The target was a peptidoglycan-binding protein from Lacinutrix, possibly a single domain of it: MVRAKYQGVLDLGEKLKIQNGDVSEANGVLTVKGTAATQYEKNLLWDEIKAAGGENPSDIVADIAVADTSVFARHTVKSGETLGAIAKQYYGSAGKYNSIFKANTDILKNPDVIHPNQELIIPNL

The starting design was a helical minibinder of 92 residues: MRERLRRARDLFYEIFDILDEMGLDANYLFDEVSNKFSEIYEEIENGGDVEGMLREFIREYVRRLREFVRRNVKDREKKRELMRLLEELERL

The two are predicted to dock like this:
């Protein structure tokens, strides 16, 4: 039924470890509630909702809070990444790399040198 | 050298941001440029001289980006802006 239509949303929520999750279905409408760790993860869930249901789906009601609104996301550096590539991933713009650098000066001394497994704060813009 | 690298990075990123905004897929070039910057900074960290490495890097990717822009960018104003940024890169 509607739960099957949005199973991808529910699966993503489990992958993202959404806190205090609640899922119910009544009268052909799926109601999902929970708390995403960051705004980026809330955005990922809404992207998945829209992929399944379109821009303004009438068969799902989502109430997703954000636990930590002081950051946009958190990122663990992968082998071969640059701050430009990370900025492109989270902001859609490589030129915004300096915002990430400034938020992480406790571990980054040079915006052009980052290492695998460093844990970065991705700030709100 | 540090200023040249910073300026080169900012110019390349601006070019790729413009291409992305236009919906043009230059991700393969972005990945190669990003990898090259990583190589150059690793060489600097190891105490190496990167002058020739930077010159060849800029020349190669300016050439390839000019070709990409000539083939794919239809908007005359955007093409002119992209070519101006590429010329600025070339002068570094």
């Amino acid at each position: 039924m509607v739960r099957a239509k949005y199973q991808g949303v529910l699966d993503l929520g489990e992958k993202l470890k959404i806190q205090n999750g609640d899922v119910s279905e009544a009268n052909g409408v799926l109601t999902v509630k929970g708390t995403a760790a960051t705004q980026y993860e809330k955005n990922l869930l809404w992207d998945e909702i829209k992929a399944a249901g379109g821009e303004n789906p009438s068969d799902i009601v989502a109430d997703i809070a954000v636990a930590d609104t002081s950051v946009f996301a958190r990122h663990t550096v992968k082998s071969g990444e640059t701050l430009g590539a990370i900025a492109k991933q989270y902001y859609g713009s490589a030129g915004k790399y300096n915002s990430i650098f400034k938020a992480n000066t406790d571990i980054l001394k040079n915006p052009d040198v980052i290492h695998p497994n460093q844990e970065l704060i991705i700030p709100n813009l | 050298m540090r200023e040249r690298l910073r300026r080169a990075r900012d110019l390349f990123y601006e070019i790729f941001d413009i291409l992305d905004e236009m919906g043009l897929d230059a991700n393969y070039l972005f990945d190669e440029v990003s990898n090259k910057f990583s190589e150059i900074y690793e060489e600097i960290e190891n105490g190496g001289d990167v002058e020739g490495m930077l010159r060849e890097f800029i020349r190669e990717y300016v050439r390839r980006l000019r070709e990409f822009v000539r083939r794919n960018v239809k908007d005359r104003e955007k093409k002119r802006e992209l070519m101006r940024l590429l010329e600025e890169l070339e002068r570094l």

The site comprised a target helix bearing Gly84, Ala85 and Lys88, the stretch from Ser93 to Tyr97, and loops containing Thr82 and Asp112. All structures and binding effects described here were model predictions, and experiments might show something different.

On the binder's first helix, Arg9 paired with target Asp112, Asp10 hydrogen-bonded to target Tyr97, and Tyr13 lay against the middle of the site. Asp17 hydrogen-bonded to target Ser93 and the backbone of target Ala94 and Gly95, while Asp20 paired with target Lys88. The second helix contributed Asn27, Phe30 and Tyr41. This design was the first lead. Below, residues belong to the binder unless assigned to the target.

The first step changed serine 34 to glutamine on the second helix, where the serine only grazed target Thr82. Once this replacement was made, the binder was predicted to grip the target about as tightly as the current lead did. Gln34 hydrogen-bonded to target Thr82 and rested against it, but Arg9 lost its packing with target Asp112, as did Tyr41 with target Val113. Gains and losses may have cancelled, and the serine was kept.

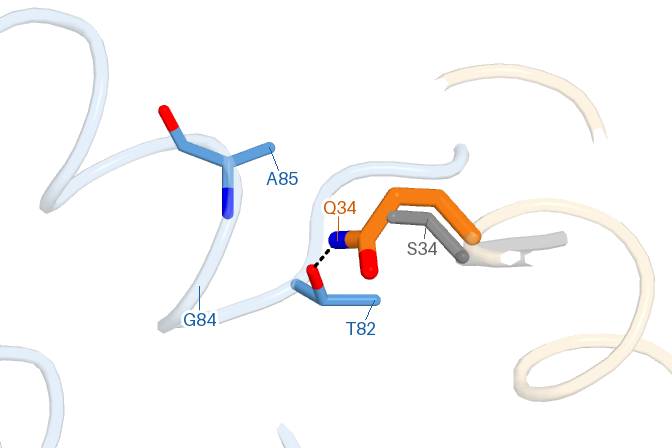
Serine 34 to glutamine, with the old side chain in gray, the new one in orange, and target Thr82, Gly84 and Ala85 in blue. The close-ups each come from a single predicted structure, whose polar contacts are dashed; the discussion ignores those that don't recur across predictions.

The second step combined phenylalanine 30 to tyrosine with glutamate 45 to valine, both on the second helix. Phe30 lay against target Ala85, Lys88 and Ala94, whereas Glu45 had no consistent partner. The pair severely compromised predicted affinity and was discarded. No reliable bound arrangement emerged. A hydroxyl may be unwelcome on the largely nonpolar surface beneath Phe30, but neither replacement was tested alone.

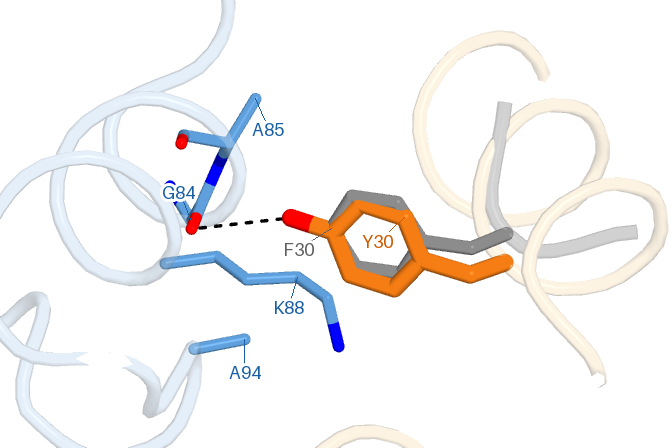
Phenylalanine 30 to tyrosine, with target Gly84, Ala85, Lys88 and Ala94.

The third step changed leucine 65 to phenylalanine, at a third-helix position with no regular target contact. Swapped into the current lead, the change impaired modelled binding and was dropped. The variant could not be placed on the target with confidence. Interface contacts offered no explanation, although the larger ring might have disturbed packing among the binder's own helices.

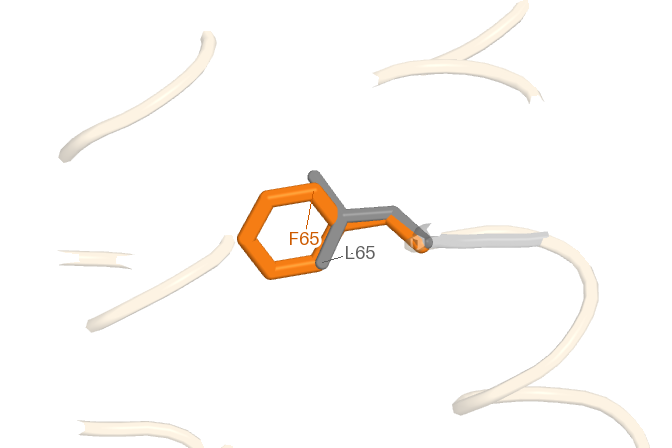
Leucine 65 to phenylalanine, with the variant laid onto the earlier design's pose and no target residue close enough to draw.

The fourth step paired lysine 74 to arginine, in a loop, with leucine 82 to isoleucine, on the fourth helix. Neither original residue consistently touched the target. Carrying both, the design was expected to bind no differently from the current lead. The new side chains also stayed off the target, though Arg9 gained contact with target Pro111. Such conservative changes outside the interface probably mattered little, and neither was retained.

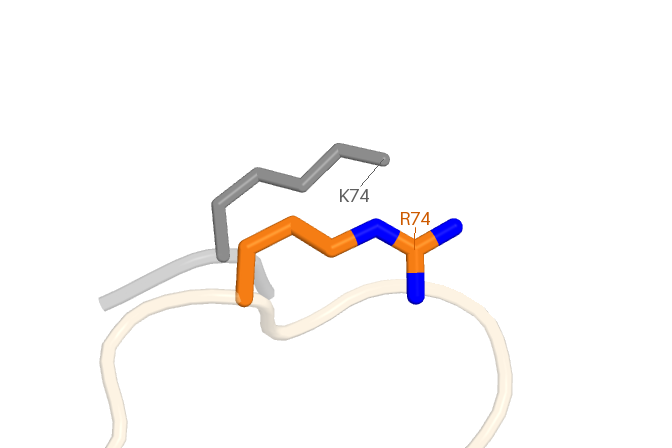
Lysine 74 to arginine, with no target residue close enough to draw.

The fifth step changed phenylalanine 30 to methionine and tyrosine 41 to leucine. Phe30 covered target Ala85, Lys88 and Ala94, while Tyr41 hydrogen-bonded to target Asp112 and leaned on both it and target Val113. With these replacements made, the predicted grip was far looser, and the current lead stood. The model found no dependable complex. Losing two aromatic rings plausibly spoiled the fit, but this step could not divide the cost between them.

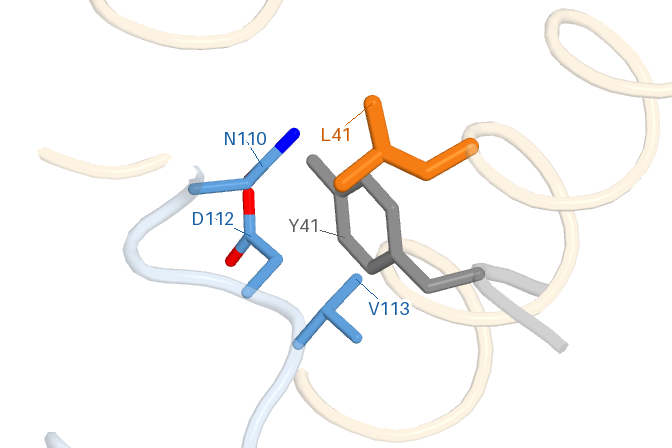
Tyrosine 41 to leucine, with target Asn110, Asp112 and Val113.

The sixth step changed arginine 9 to glutamate. The arginine had hydrogen-bonded to target Tyr97, formed a salt bridge with target Asp112 and packed against both. The replacement boosted predicted affinity, and the variant became the current lead. Glu9 itself sat near the like charge of target Asp112, which could hardly explain the gain. Elsewhere, however, Arg2 took up a salt bridge with that aspartate, Arg6 met target Pro111, and Ser34 hydrogen-bonded to target Thr82, while Tyr41 left target Val113. The new contacts may have outweighed the losses.

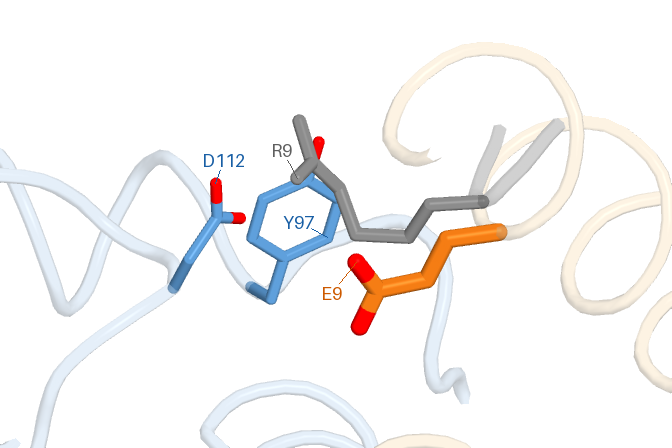
Arginine 9 to glutamate, with target Tyr97 and Asp112.

The seventh step changed tyrosine 41 to phenylalanine, where the tyrosine still touched and hydrogen-bonded to target Asp112. Introduced into the current lead, the change boosted computed binding and was carried forward with Glu9. Phe41 rested against target Thr82 and Asp112, while Tyr13 lost touch with target Gly95. The hydrogen bond was apparently dispensable, perhaps because it scarcely repaid the cost of removing water from two polar groups.

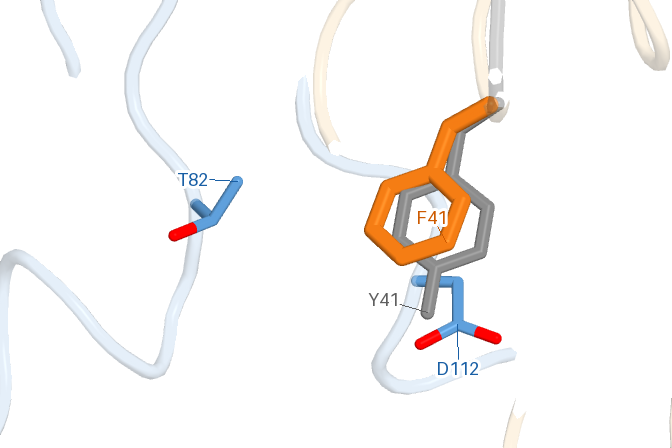
Tyrosine 41 to phenylalanine, with target Thr82 and Asp112.

The eighth step changed tyrosine 13 to leucine, where the ring lay across target Gly84, Ala94 and Tyr97. Carrying leucine, the design was predicted to be a far weaker binder than the current lead, and Tyr13 stayed. The variant's position on the target was uncertain. Glycine and alanine leave the backbone exposed, and a broad, flat ring probably covered that surface better than a shorter, branched chain.

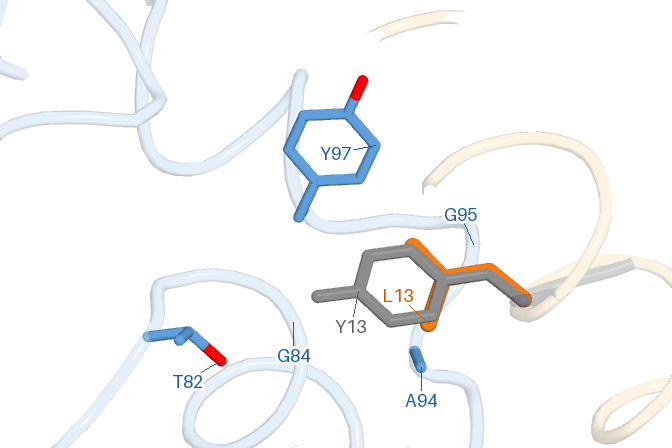
Tyrosine 13 to leucine, with the variant laid onto the earlier design's pose beside target Thr82, Gly84, Ala94, Gly95 and Tyr97.

The ninth step changed serine 38 to tyrosine on the second helix. In the current lead, this serine touched target Gly80 and hydrogen-bonded to its backbone. After the replacement, the modelled grip was about as tight as before, so the serine remained. Tyr38 met target Gly80 without the hydrogen bond, and Tyr13 regained target Gly95. Packing may have made up for the lost bond.

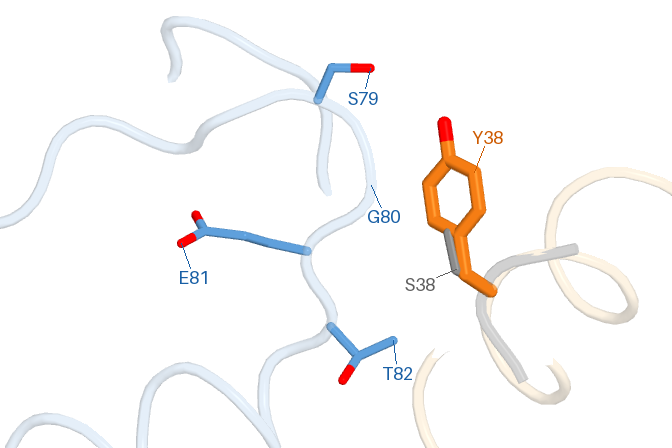
Serine 38 to tyrosine, with target Ser79, Gly80, Glu81 and Thr82.

The tenth step changed serine 34 to aspartate, where the serine now hydrogen-bonded to target Thr82. The replacement sharply compromised predicted affinity and was set aside. Asp34 preserved the bond and added packing against the same threonine, while Ser38 stopped packing against target Gly80. These small shifts did not explain so large a loss. An extra negative charge may have been costly in a binder that already carried Glu9.

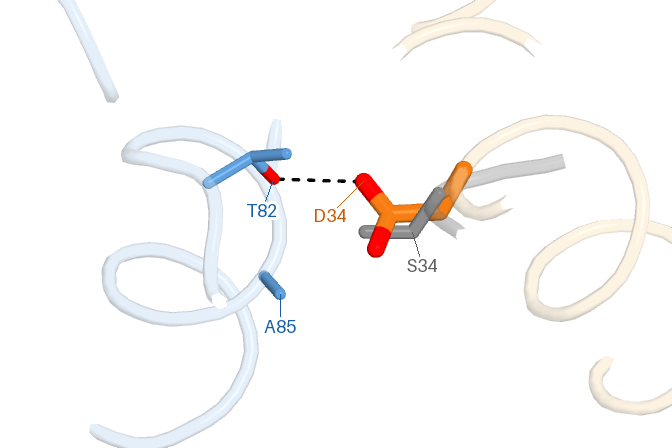
Serine 34 to aspartate, with target Thr82 and Ala85.

The eleventh step changed phenylalanine 37 to alanine, at a second-helix position that only brushed target Thr82. Placed in the current lead, the change greatly impaired computed binding and was rejected. Ala37 made no lasting target contact. Ser34 traded its hydrogen bond with target Thr82 for packing, Ser38 moved from target Gly80 to the backbone of target Asp112, and Phe30 gained target Gly84. This rearrangement suggested that the ring had helped position the second helix.

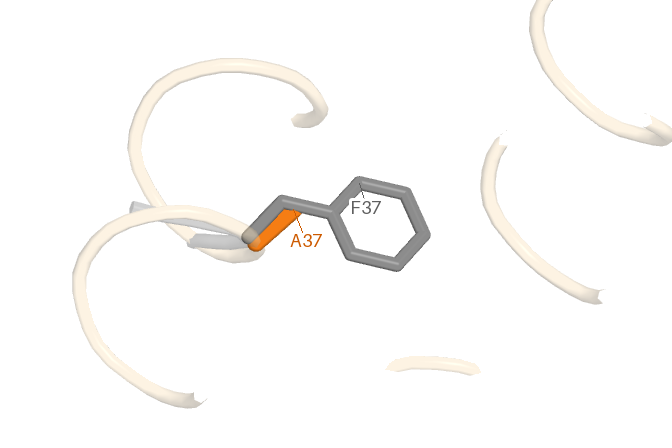
Phenylalanine 37 to alanine, with the old binder laid onto the new pose and no target residue close enough to draw.

The twelfth step changed phenylalanine 30 to leucine, over target Ala85, Lys88 and Ala94. With leucine there, the design was expected to bind far more weakly than the current lead and was not kept. No trustworthy complex was obtained. Since leucine is also nonpolar, hydrophobicity alone seemed insufficient, and the ring's size or shape probably mattered.

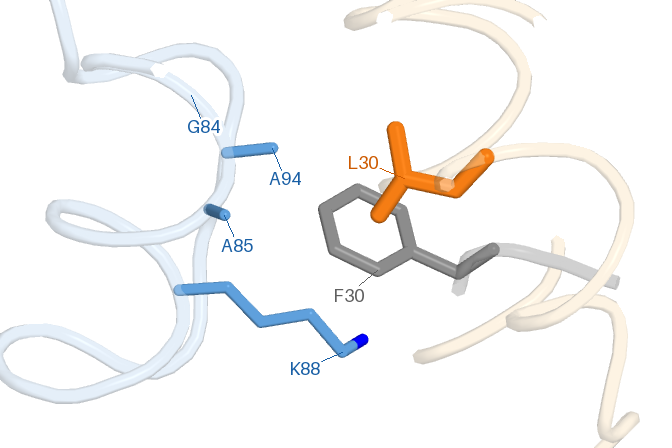
Phenylalanine 30 to leucine, with target Gly84, Ala85, Lys88 and Ala94.

The thirteenth step changed aspartate 20 to glutamine, at the salt bridge between the first helix and target Lys88. Once it was made, the binder was predicted to hold the target far more loosely, and Asp20 was retained. The model could not settle on a binding mode. Glutamine can form hydrogen bonds but is longer and uncharged, so the loss likely reflected the missing charge pair.

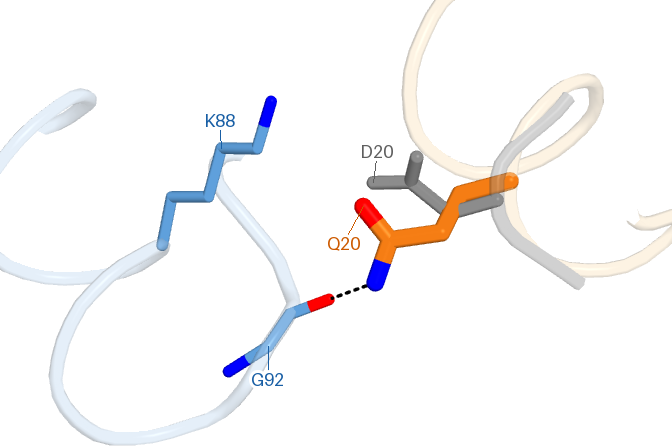
Aspartate 20 to glutamine, with target Lys88 and Gly92.

The fourteenth step changed phenylalanine 30 to methionine, this time alone, on the patch formed by target Ala85, Lys88 and Ala94. The replacement heavily compromised modelled affinity and was discarded. Its contacts could not be reliably assigned. A flexible chain probably could not reproduce the fit of a rigid ring against two alanines and the hydrocarbon stem of a lysine.

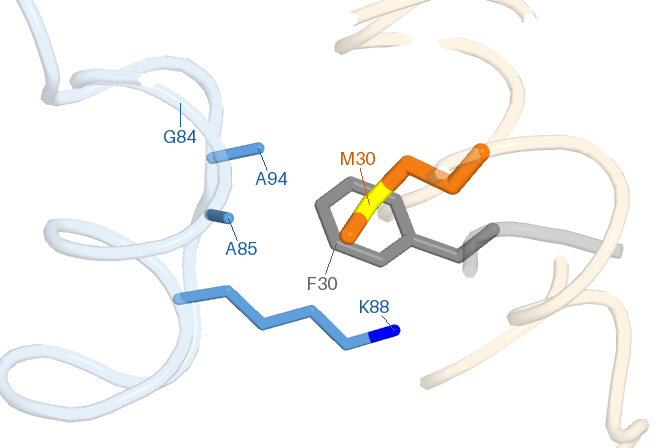
Phenylalanine 30 to methionine, with target Gly84, Ala85, Lys88 and Ala94.

The fifteenth step changed phenylalanine 30 to glutamate, facing the same three target residues. Swapped into the current lead, it severely impaired predicted binding, and Phe30 remained. No convincing bound structure appeared. Glutamate could in principle pair with target Lys88, but it removed the ring and would probably have pressed a charge against nonpolar groups.

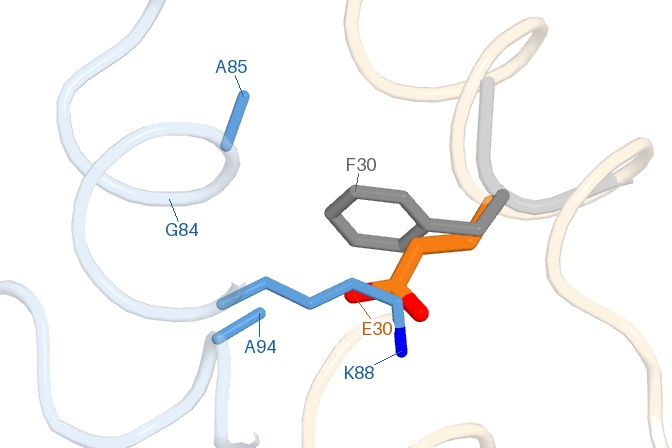
Phenylalanine 30 to glutamate, with the variant laid onto the earlier design's pose beside target Gly84, Ala85, Lys88 and Ala94.

The sixteenth step combined glutamate 9 to arginine with serine 34 to aspartate. Glu9 lay near target Asp112, and Ser34 hydrogen-bonded to target Thr82. Carrying both replacements, the design was predicted to be a stronger binder and became the current lead. Arg9 recovered its salt bridge with target Asp112 and its packing against target Tyr97, while Asp34 touched and hydrogen-bonded to target Thr82. Arg6 gained packing with target Asp112, as did Tyr13 with target Gly95, whereas Ser38 left target Gly80 and Phe41 left target Thr82. Asp34 had been very costly alongside Glu9, so its effect appeared to depend on position 9, perhaps because arginine offset the added negative charge.

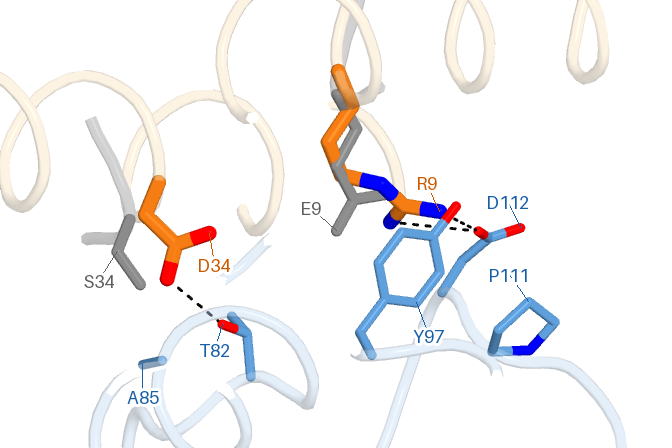
Glutamate 9 to arginine and serine 34 to aspartate, with target Thr82, Ala85, Tyr97, Pro111 and Asp112.

This design was the best overall, with far better predicted binding than the start. Because position 9 had returned to arginine, its only net replacements were serine 34 to aspartate and tyrosine 41 to phenylalanine.

Its sequence was: MRERLRRARDLFYEIFDILDEMGLDANYLFDEVDNKFSEIFEEIENGGDVEGMLREFIREYVRRLREFVRRNVKDREKKRELMRLLEELERL

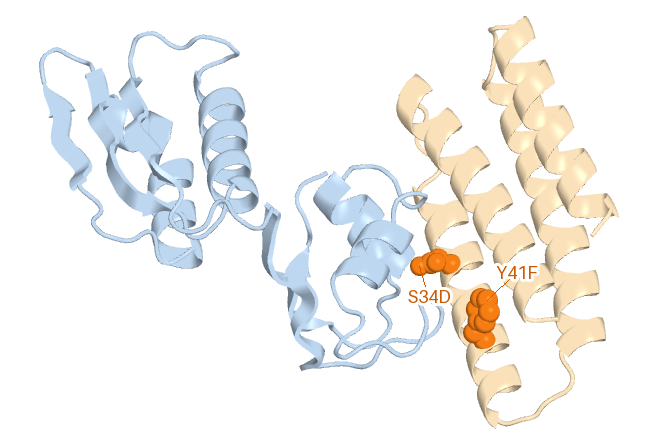
The whole final complex, with the target in pale blue, the binder in pale orange, and the side chains that differ from the start as orange spheres.

Against this target, the predictions favored an aromatic centre with polar partners around it. Position 13 fared better with tyrosine than leucine over target Gly84, Ala94, Gly95 and Tyr97, and position 30 fared best with phenylalanine over target Ala85, Lys88 and Ala94. Position 20 favored an acid opposite target Lys88. The hydrogen bonds of Asp10, Asp17 and Asn27 were present in both the starting and final designs, though never tested by replacement. Around target Asp112, the preferred arrangement was arginine at positions 2, 6 and 9 with phenylalanine at 41, while aspartate at 34 suited target Thr82 when accompanied by Arg9.

The predictions argued against nonaromatic side chains at 13 or 30, a neutral amide at 20, and acids at both 9 and 34. They also disfavored trimming Phe37 to alanine or enlarging Leu65 to phenylalanine, two residues that may support the interface while making little or no contact with the target.